Researcher: The target is an HNH domain-containing protein from a Pseudonocardiales bacterium.

Target sequence: MLRDQLDPAAAIRHAETVCLDSGKTNRTPCWICGRPIRYARAAVHRLIGVADGGDPTDPDNLVPAHRSCAPVPNSRRW

Starting nanobody, numbered sequentially: QVQLVESGGGLVQAGGSLRLSCAASGSLSYNYYMGWYRQAPGKQRELVAAINTVGDVKYADSVKGRFTLSRDNAKNTVYLQMNSLKPEDTAVYYCNVYSGSSYWGQGTQVTVSS

The two are predicted to dock like this:
Amino acid sequence: MLRDQLDPAAAIRHAETVCLDSGKTNRTPCWICGRPIRYARAAVHRLIGVADGGDPTDPDNLVPAHRSCAPVPNSRRW
Amino acid sequence: QVQLVESGGGLVQAGGSLRLSCAASGSLSYNYYMGWYRQAPGKQRELVAAINTVGDVKYADSVKGRFTLSRDNAKNTVYLQMNSLKPEDTAVYYCNVYSGSSYWGQGTQVTVSS
């Protein structure tokens, strides 16, 4: 939408919502391992990180995944 | 640590075919994926095809029906068969392994002349 084009953070949130909305049940497969993800526990994983030149909003670059299959760096914050 | 060896790029006429290969070695996690990505000058790196732990493949829409990704699990090697090549497929093709972190190959040039 036009609002998302004017706010990069909103465009990112929209892309992530679309990625996760494809499975509104507990049957969304983790793209990495193929096993189901509980509805509330899916994370968005980017196949190409921004540092590697990836587009954070490209639907082809976003997949649903278990957090354990695609751990976020710096998962401990202290 | 993961090492990647890419091969198979080159120059080909439009309508032609090429096959890329990429062998991964080193410490791979139980759940990993491998694939091919490409980058043309002045453009962002984009997905071409990636295969997950269980053998499901994700393709970019622009290559569906023309490219086929397959894997030899015993060798941790993926193959990209590229058919019906077009000049817009011209790019550096990078192999990638995601195994807790992303590891990238050095890239192989694919040039498709009209």

Modeller: Every structure and outcome discussed here is computed, and none is measured.

Researcher: What does the first step, Y33L in the binder's CDR1, do?

Modeller: It ranks worse than the start. Binder Y33 lies against target W31, I32, H45 and L47 and hydrogen bonds to H45. Leucine keeps only I32, probably because it lacks the ring's reach and the hydroxyl. A new contact between binder D56 and target W31 does not compensate.

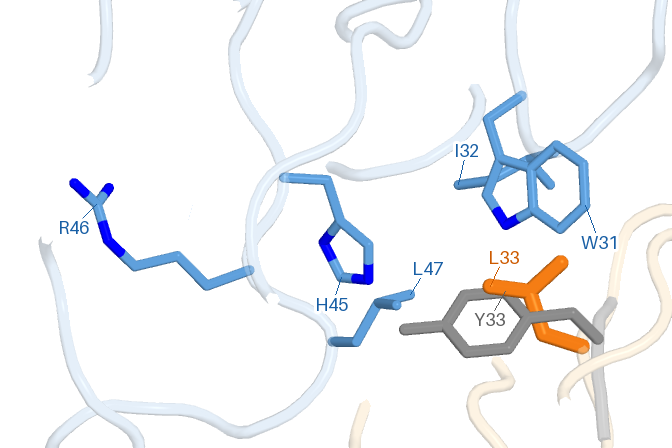
Y33L beside target W31, I32, H45 and L47, with the old side chain gray, the new one orange and the target blue. Dashes in these pictures mark polar contacts in a single prediction; only those that persist from model to model count as bonds in the text.

Researcher: What about V54L in CDR2?

Modeller: It scores below the start. Valine grazes target C33 and G34, while leucine settles against G34. Nearby, binder N52 loses contact with target I32 and binder T53 loses a backbone hydrogen bond to it, suggesting that the extra bulk displaces the loop.

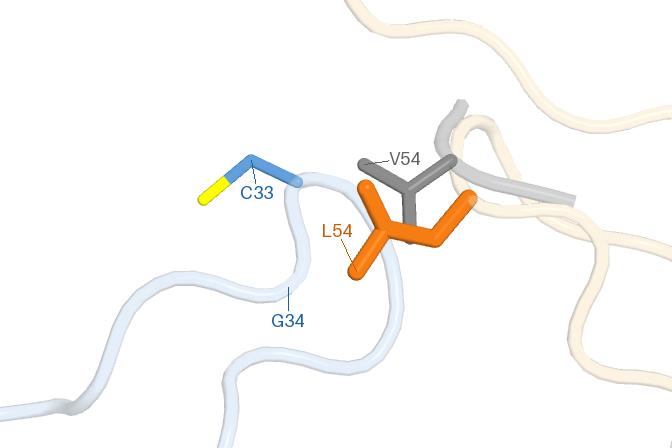
V54L next to target C33 and G34.

Researcher: And Y98H in CDR3?

Modeller: The predicted effect is negative. Tyrosine spans target I32, H45 and A70, whereas the smaller, more polar histidine only brushes H45. Binder T53 also loses its hydrogen bonds to target I32.

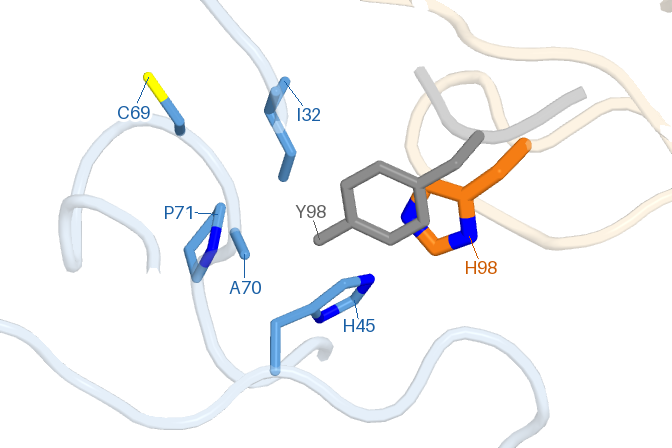
Y98H among target I32, H45 and A70.

Researcher: How does Y33P fare?

Modeller: It ranks far worse. Proline still meets target W31 and I32, but gives up H45 and L47, and the binder shifts on the target. Proline is short and restricts the backbone, either of which could contribute.

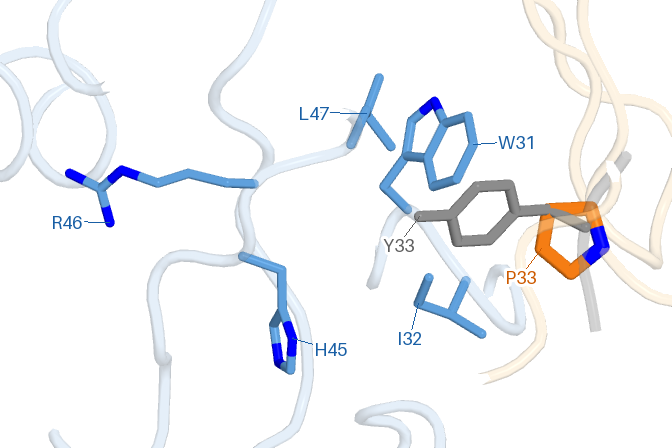
Y33P with target W31, I32, H45 and L47.

Researcher: What happens with Y33E+V54S?

Modeller: The pair is inferior to the start by the score. Binder E33 hydrogen bonds to target W31 and H45 but loses I32 and L47, while binder S54 bonds to the backbone of target C33. Polar bonds may be a poor substitute for tyrosine's broad surface, though neither change is isolated.

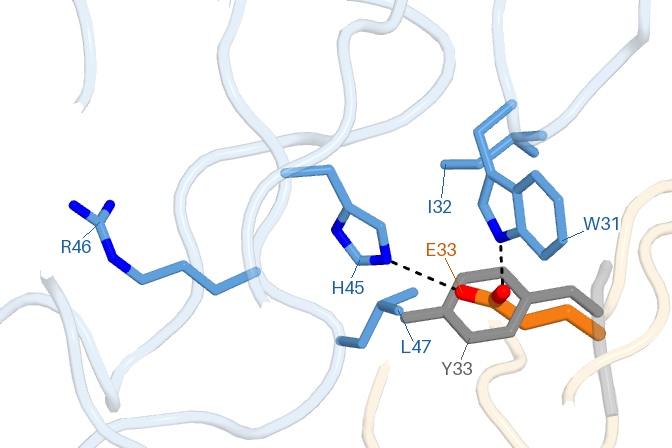
Y33E near target W31, I32, H45 and L47.

Researcher: And Y32M+N52L, across CDR1 and CDR2?

Modeller: That is a far poorer predicted binder. Methionine loses tyrosine's faint touch on target I32. Leucine stays against target W31 but leaves I32, and its side chain cannot reproduce asparagine's hydrogen bond to the W31 backbone. That bond is a plausible cause, but this step cannot separate the changes.

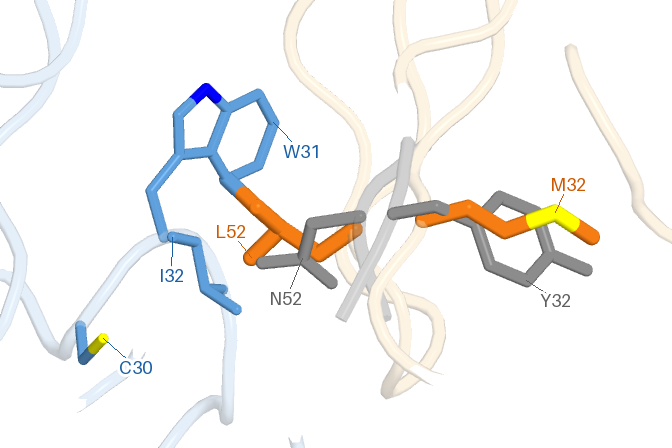
Y32M+N52L beside target C30, W31 and I32, with the old binder laid onto the new pose.

Researcher: What does Y98S give?

Modeller: It scores below the start. Serine gives up target I32, H45 and A70 and only skims P71, so it seems too small for this site. Binder K58 and D61 gain hydrogen bonds to target P59 and D60 respectively, without rescuing the design.

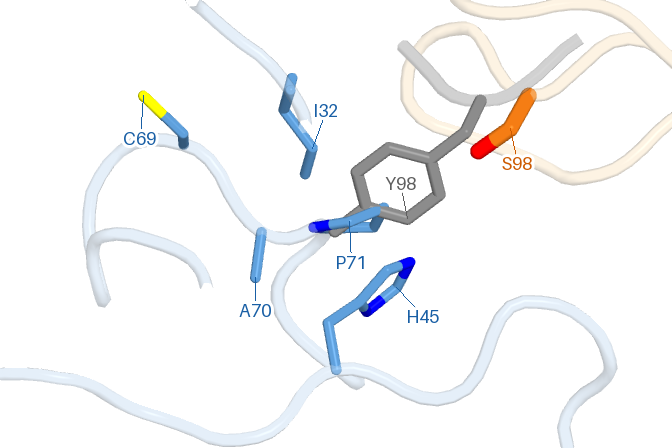
Y98S with target I32, H45, A70 and P71.

Researcher: What about Y33F+Y98D?

Modeller: It ranks worse. Binder F33 retains tyrosine's neighbours but, lacking the hydroxyl, loses the hydrogen bond to target H45. Binder D98 bonds to that histidine while giving up the ring's packing against target I32, H45 and A70. Either change could be responsible.

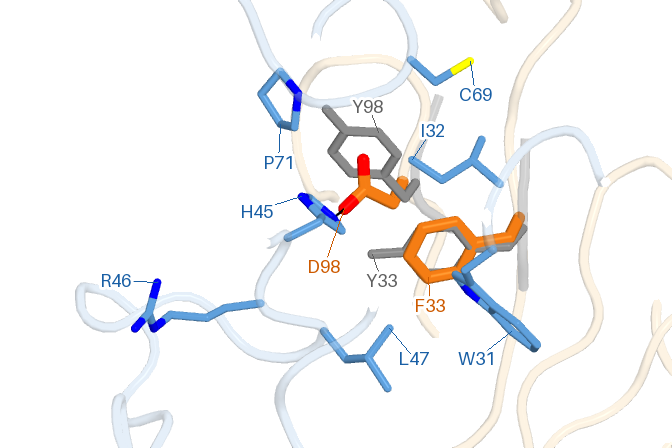
Y33F+Y98D around target W31, I32, H45 and L47.

Researcher: How does Y33R+N52R compare?

Modeller: It scores far below the start. The binder cannot be placed reliably, so there are no new contacts to interpret. Long, charged side chains may fit badly where tyrosine and asparagine meet target W31 and I32.

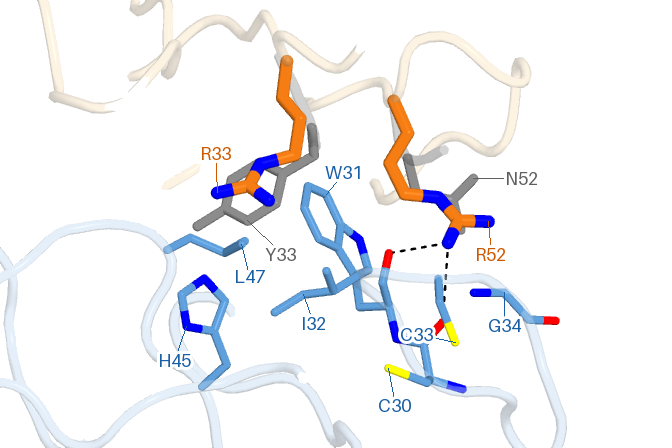
Y33R+N52R with target W31, I32, H45 and L47.

Researcher: And Y33R+T53V?

Modeller: The predicted effect is strongly negative, again with no dependable binding arrangement. Valine lacks the hydroxyl of binder T53, which sits at the backbone of target I32. Y33R is common to this step and the previous one, making it a suspect, but it never appears alone.

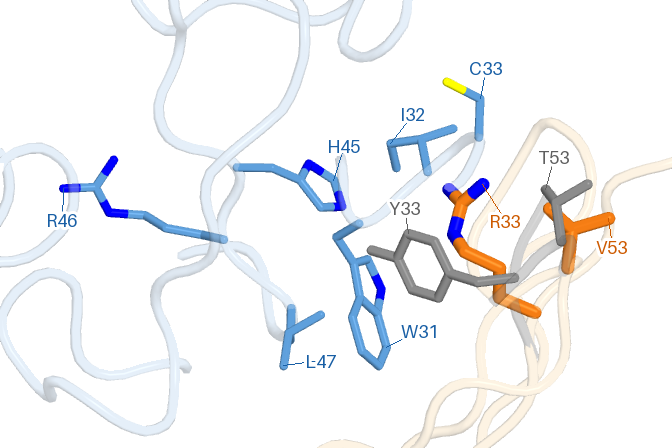
Y33R+T53V near target W31, I32, C33 and H45.

Researcher: What comes of Y32Q+Y98I?

Modeller: It is a poorer predicted binder, so the start remains the best design so far. Binder Q32 makes only glancing contact with target I32, C69 and P71. Binder I98 rests on target P71 instead of I32, H45 and A70, suggesting that hydrophobicity alone does not replace tyrosine's shape.

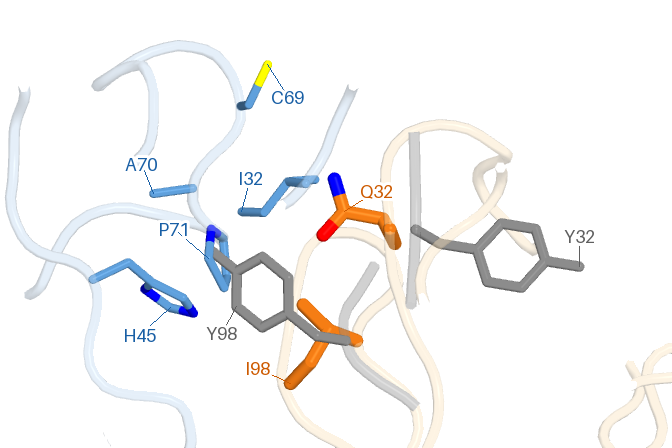
Y32Q+Y98I beside target I32, H45, C69, A70 and P71.

Researcher: What about V57I+S99D, in CDR2 and CDR3?

Modeller: It ranks better and becomes the best design so far, with both changes carried forward. Neither original residue touches the target steadily. Binder I57 now grazes target W31, while binder D99 still has no stable contact. Framework R45 gains a hydrogen bond to the backbone of target D52, but the contacts do not clearly explain the gain or assign it to either change.

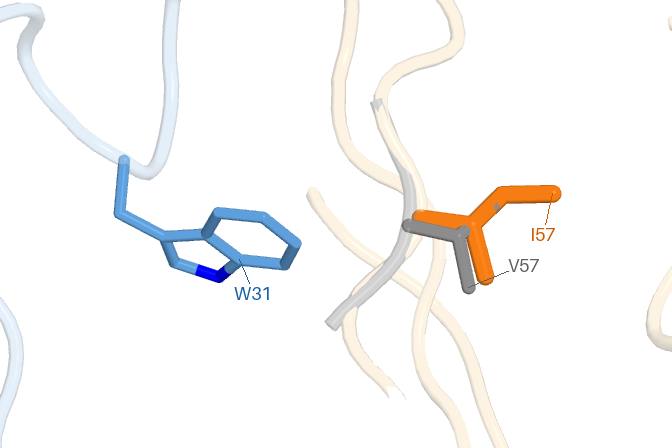
V57I next to target W31.

Researcher: On that background, what does T53F do?

Modeller: It is superior by the score and is kept. Phenylalanine only brushes target I32 and C33, and threonine's hydrogen bonds to the I32 backbone disappear. Binder A50 gains contact with target W31, but binder N52 and Y98 both leave target I32, and Y98 leaves target A70 too. The contacts do not account for the improvement, though those hydrogen bonds evidently are dispensable here.

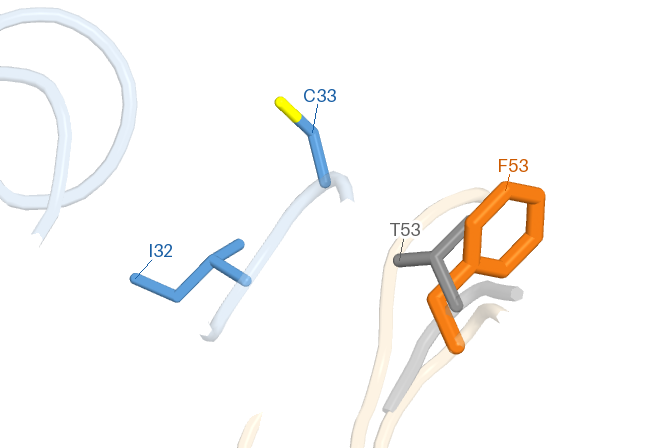
T53F beside target I32 and C33.

Researcher: And I51W, also in CDR2?

Modeller: It scores below the best design so far. Isoleucine and tryptophan both make only marginal contact with target W31, so the interface offers no explanation. The larger ring might fit poorly within the nanobody itself.

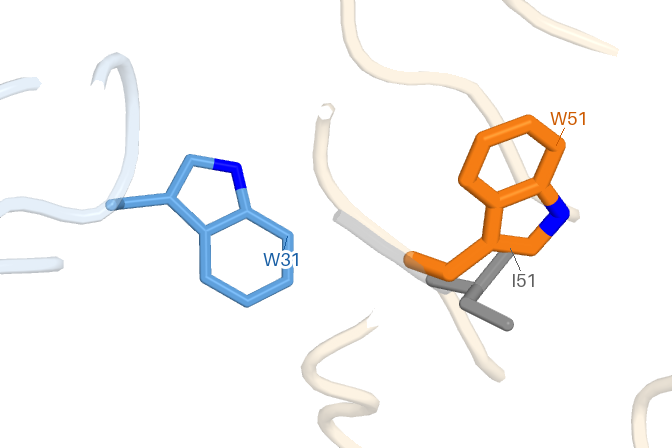
I51W near target W31.

Researcher: How does N52I fare?

Modeller: It ranks far worse. Isoleucine stays against target W31 but loses the hydrogen bond to its backbone. Among other losses, binder V54 leaves target G34 and binder K58 leaves target L47. As a single change, this supports the idea that asparagine's amide matters.

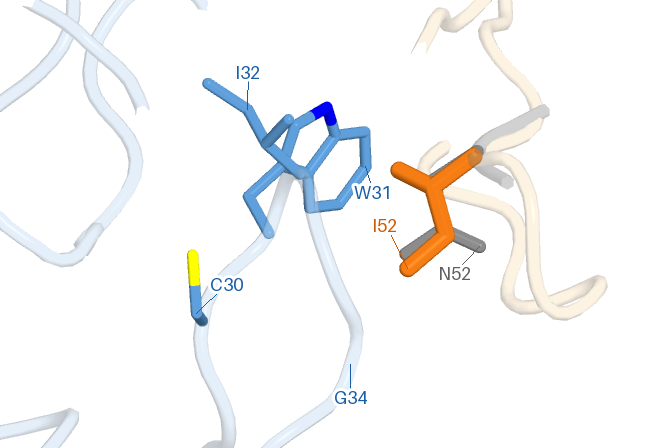
N52I with target C30, W31, I32 and G34.

Researcher: What about N52W?

Modeller: It is also far inferior by the score. Tryptophan covers target P29 as well as W31, yet the backbone hydrogen bond is gone and binder V54 again leaves target G34. Extra surface apparently cannot replace a small, well-placed polar group.

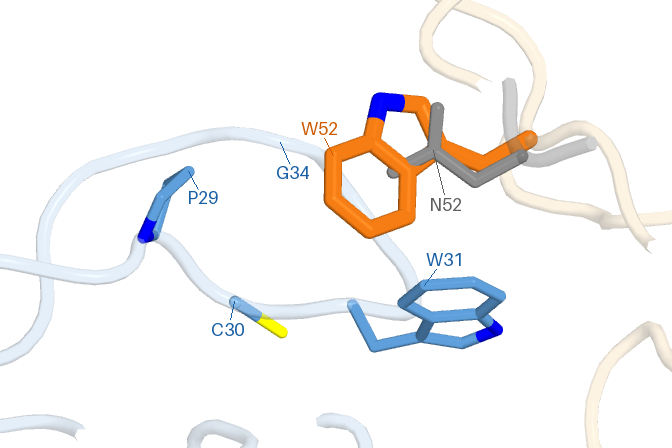
N52W among target P29, W31 and G34.

Researcher: What does K58L in CDR2 do?

Modeller: It ranks about level with the best design so far, and lysine stays. Lysine lies along target W31, L47, D60 and V63, while leucine keeps only W31. That suggests the other contacts, and the positive charge, add little.

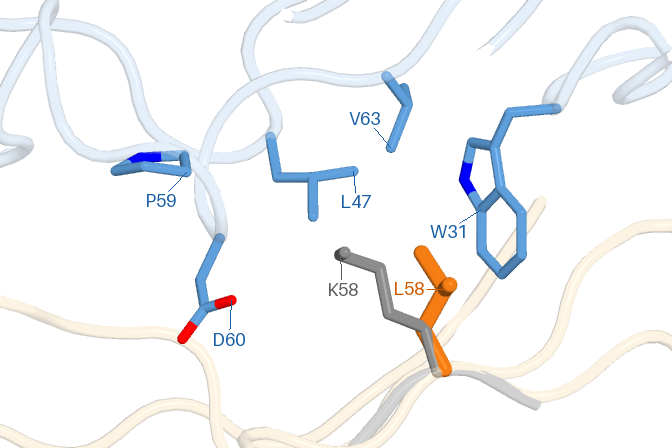
K58L beside target W31, L47, D60 and V63.

Researcher: And F53I+D56M in the same loop?

Modeller: The predicted effect is positive, and both changes are kept. Binder I53 sits against target C33, which phenylalanine only skims. Binder M56 turns aspartate's light touch on target P29 and W31 into full contact, and framework D61 gains a backbone hydrogen bond to target D60. A flexible, nonpolar methionine plausibly suits the proline and tryptophan rings better than a carboxylate, but neither change can be credited alone.

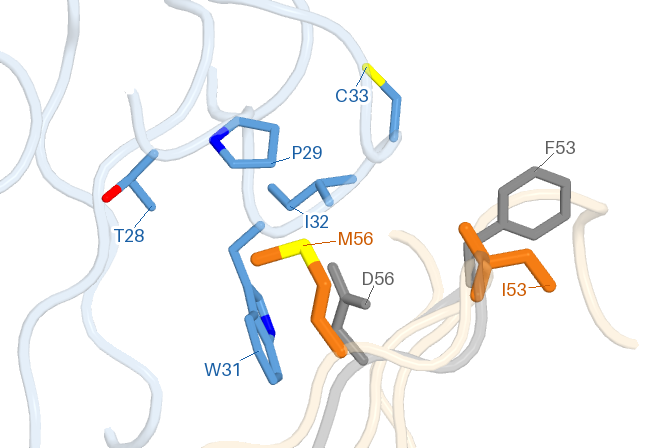
F53I+D56M with target P29, W31, I32 and C33.

Researcher: Which design is best overall?

Modeller: The one carrying T53I+D56M+V57I+S99D relative to the start. It ranks far better than the starting nanobody, and its interface is predicted with confidence.

Its sequence is: QVQLVESGGGLVQAGGSLRLSCAASGSLSYNYYMGWYRQAPGKQRELVAAINIVGMIKYADSVKGRFTLSRDNAKNTVYLQMNSLKPEDTAVYYCNVYDGSSYWGQGTQVTVSS

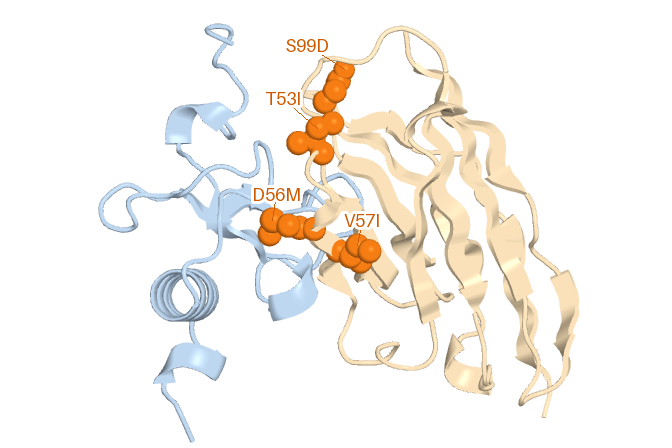
The final complex, with the target pale blue, the binder pale orange and the side chains that differ from the start as orange spheres.

Researcher: What does this target want from a binder?

Modeller: The predictions favor a binder built around target W31, H45 and L47. At binder position 52 they favor asparagine, which hydrogen bonds to the backbone of target W31. They favor tyrosine at 33, spanning that patch and bonding to target H45, and tyrosine at 98, against the same histidine. The framework extends the interface, with binder Y37, R45 and W104 around target I48 and binder L47 against target L47 and D60, although no step varies those positions.

The room for improvement appears to lie mainly in CDR2. Position 53 prefers phenylalanine to threonine, and isoleucine there together with methionine at 56 ranks better still, suggesting that nonpolar side chains suit target P29, W31 and C33. Binder I57 and D99 are supported only as a pair, and position 58 accepts lysine or leucine.

The predictions argue against hydrophobic replacements at binder position 52, nonaromatic residues at 33, smaller side chains at 98, tryptophan at 51 and leucine at 54.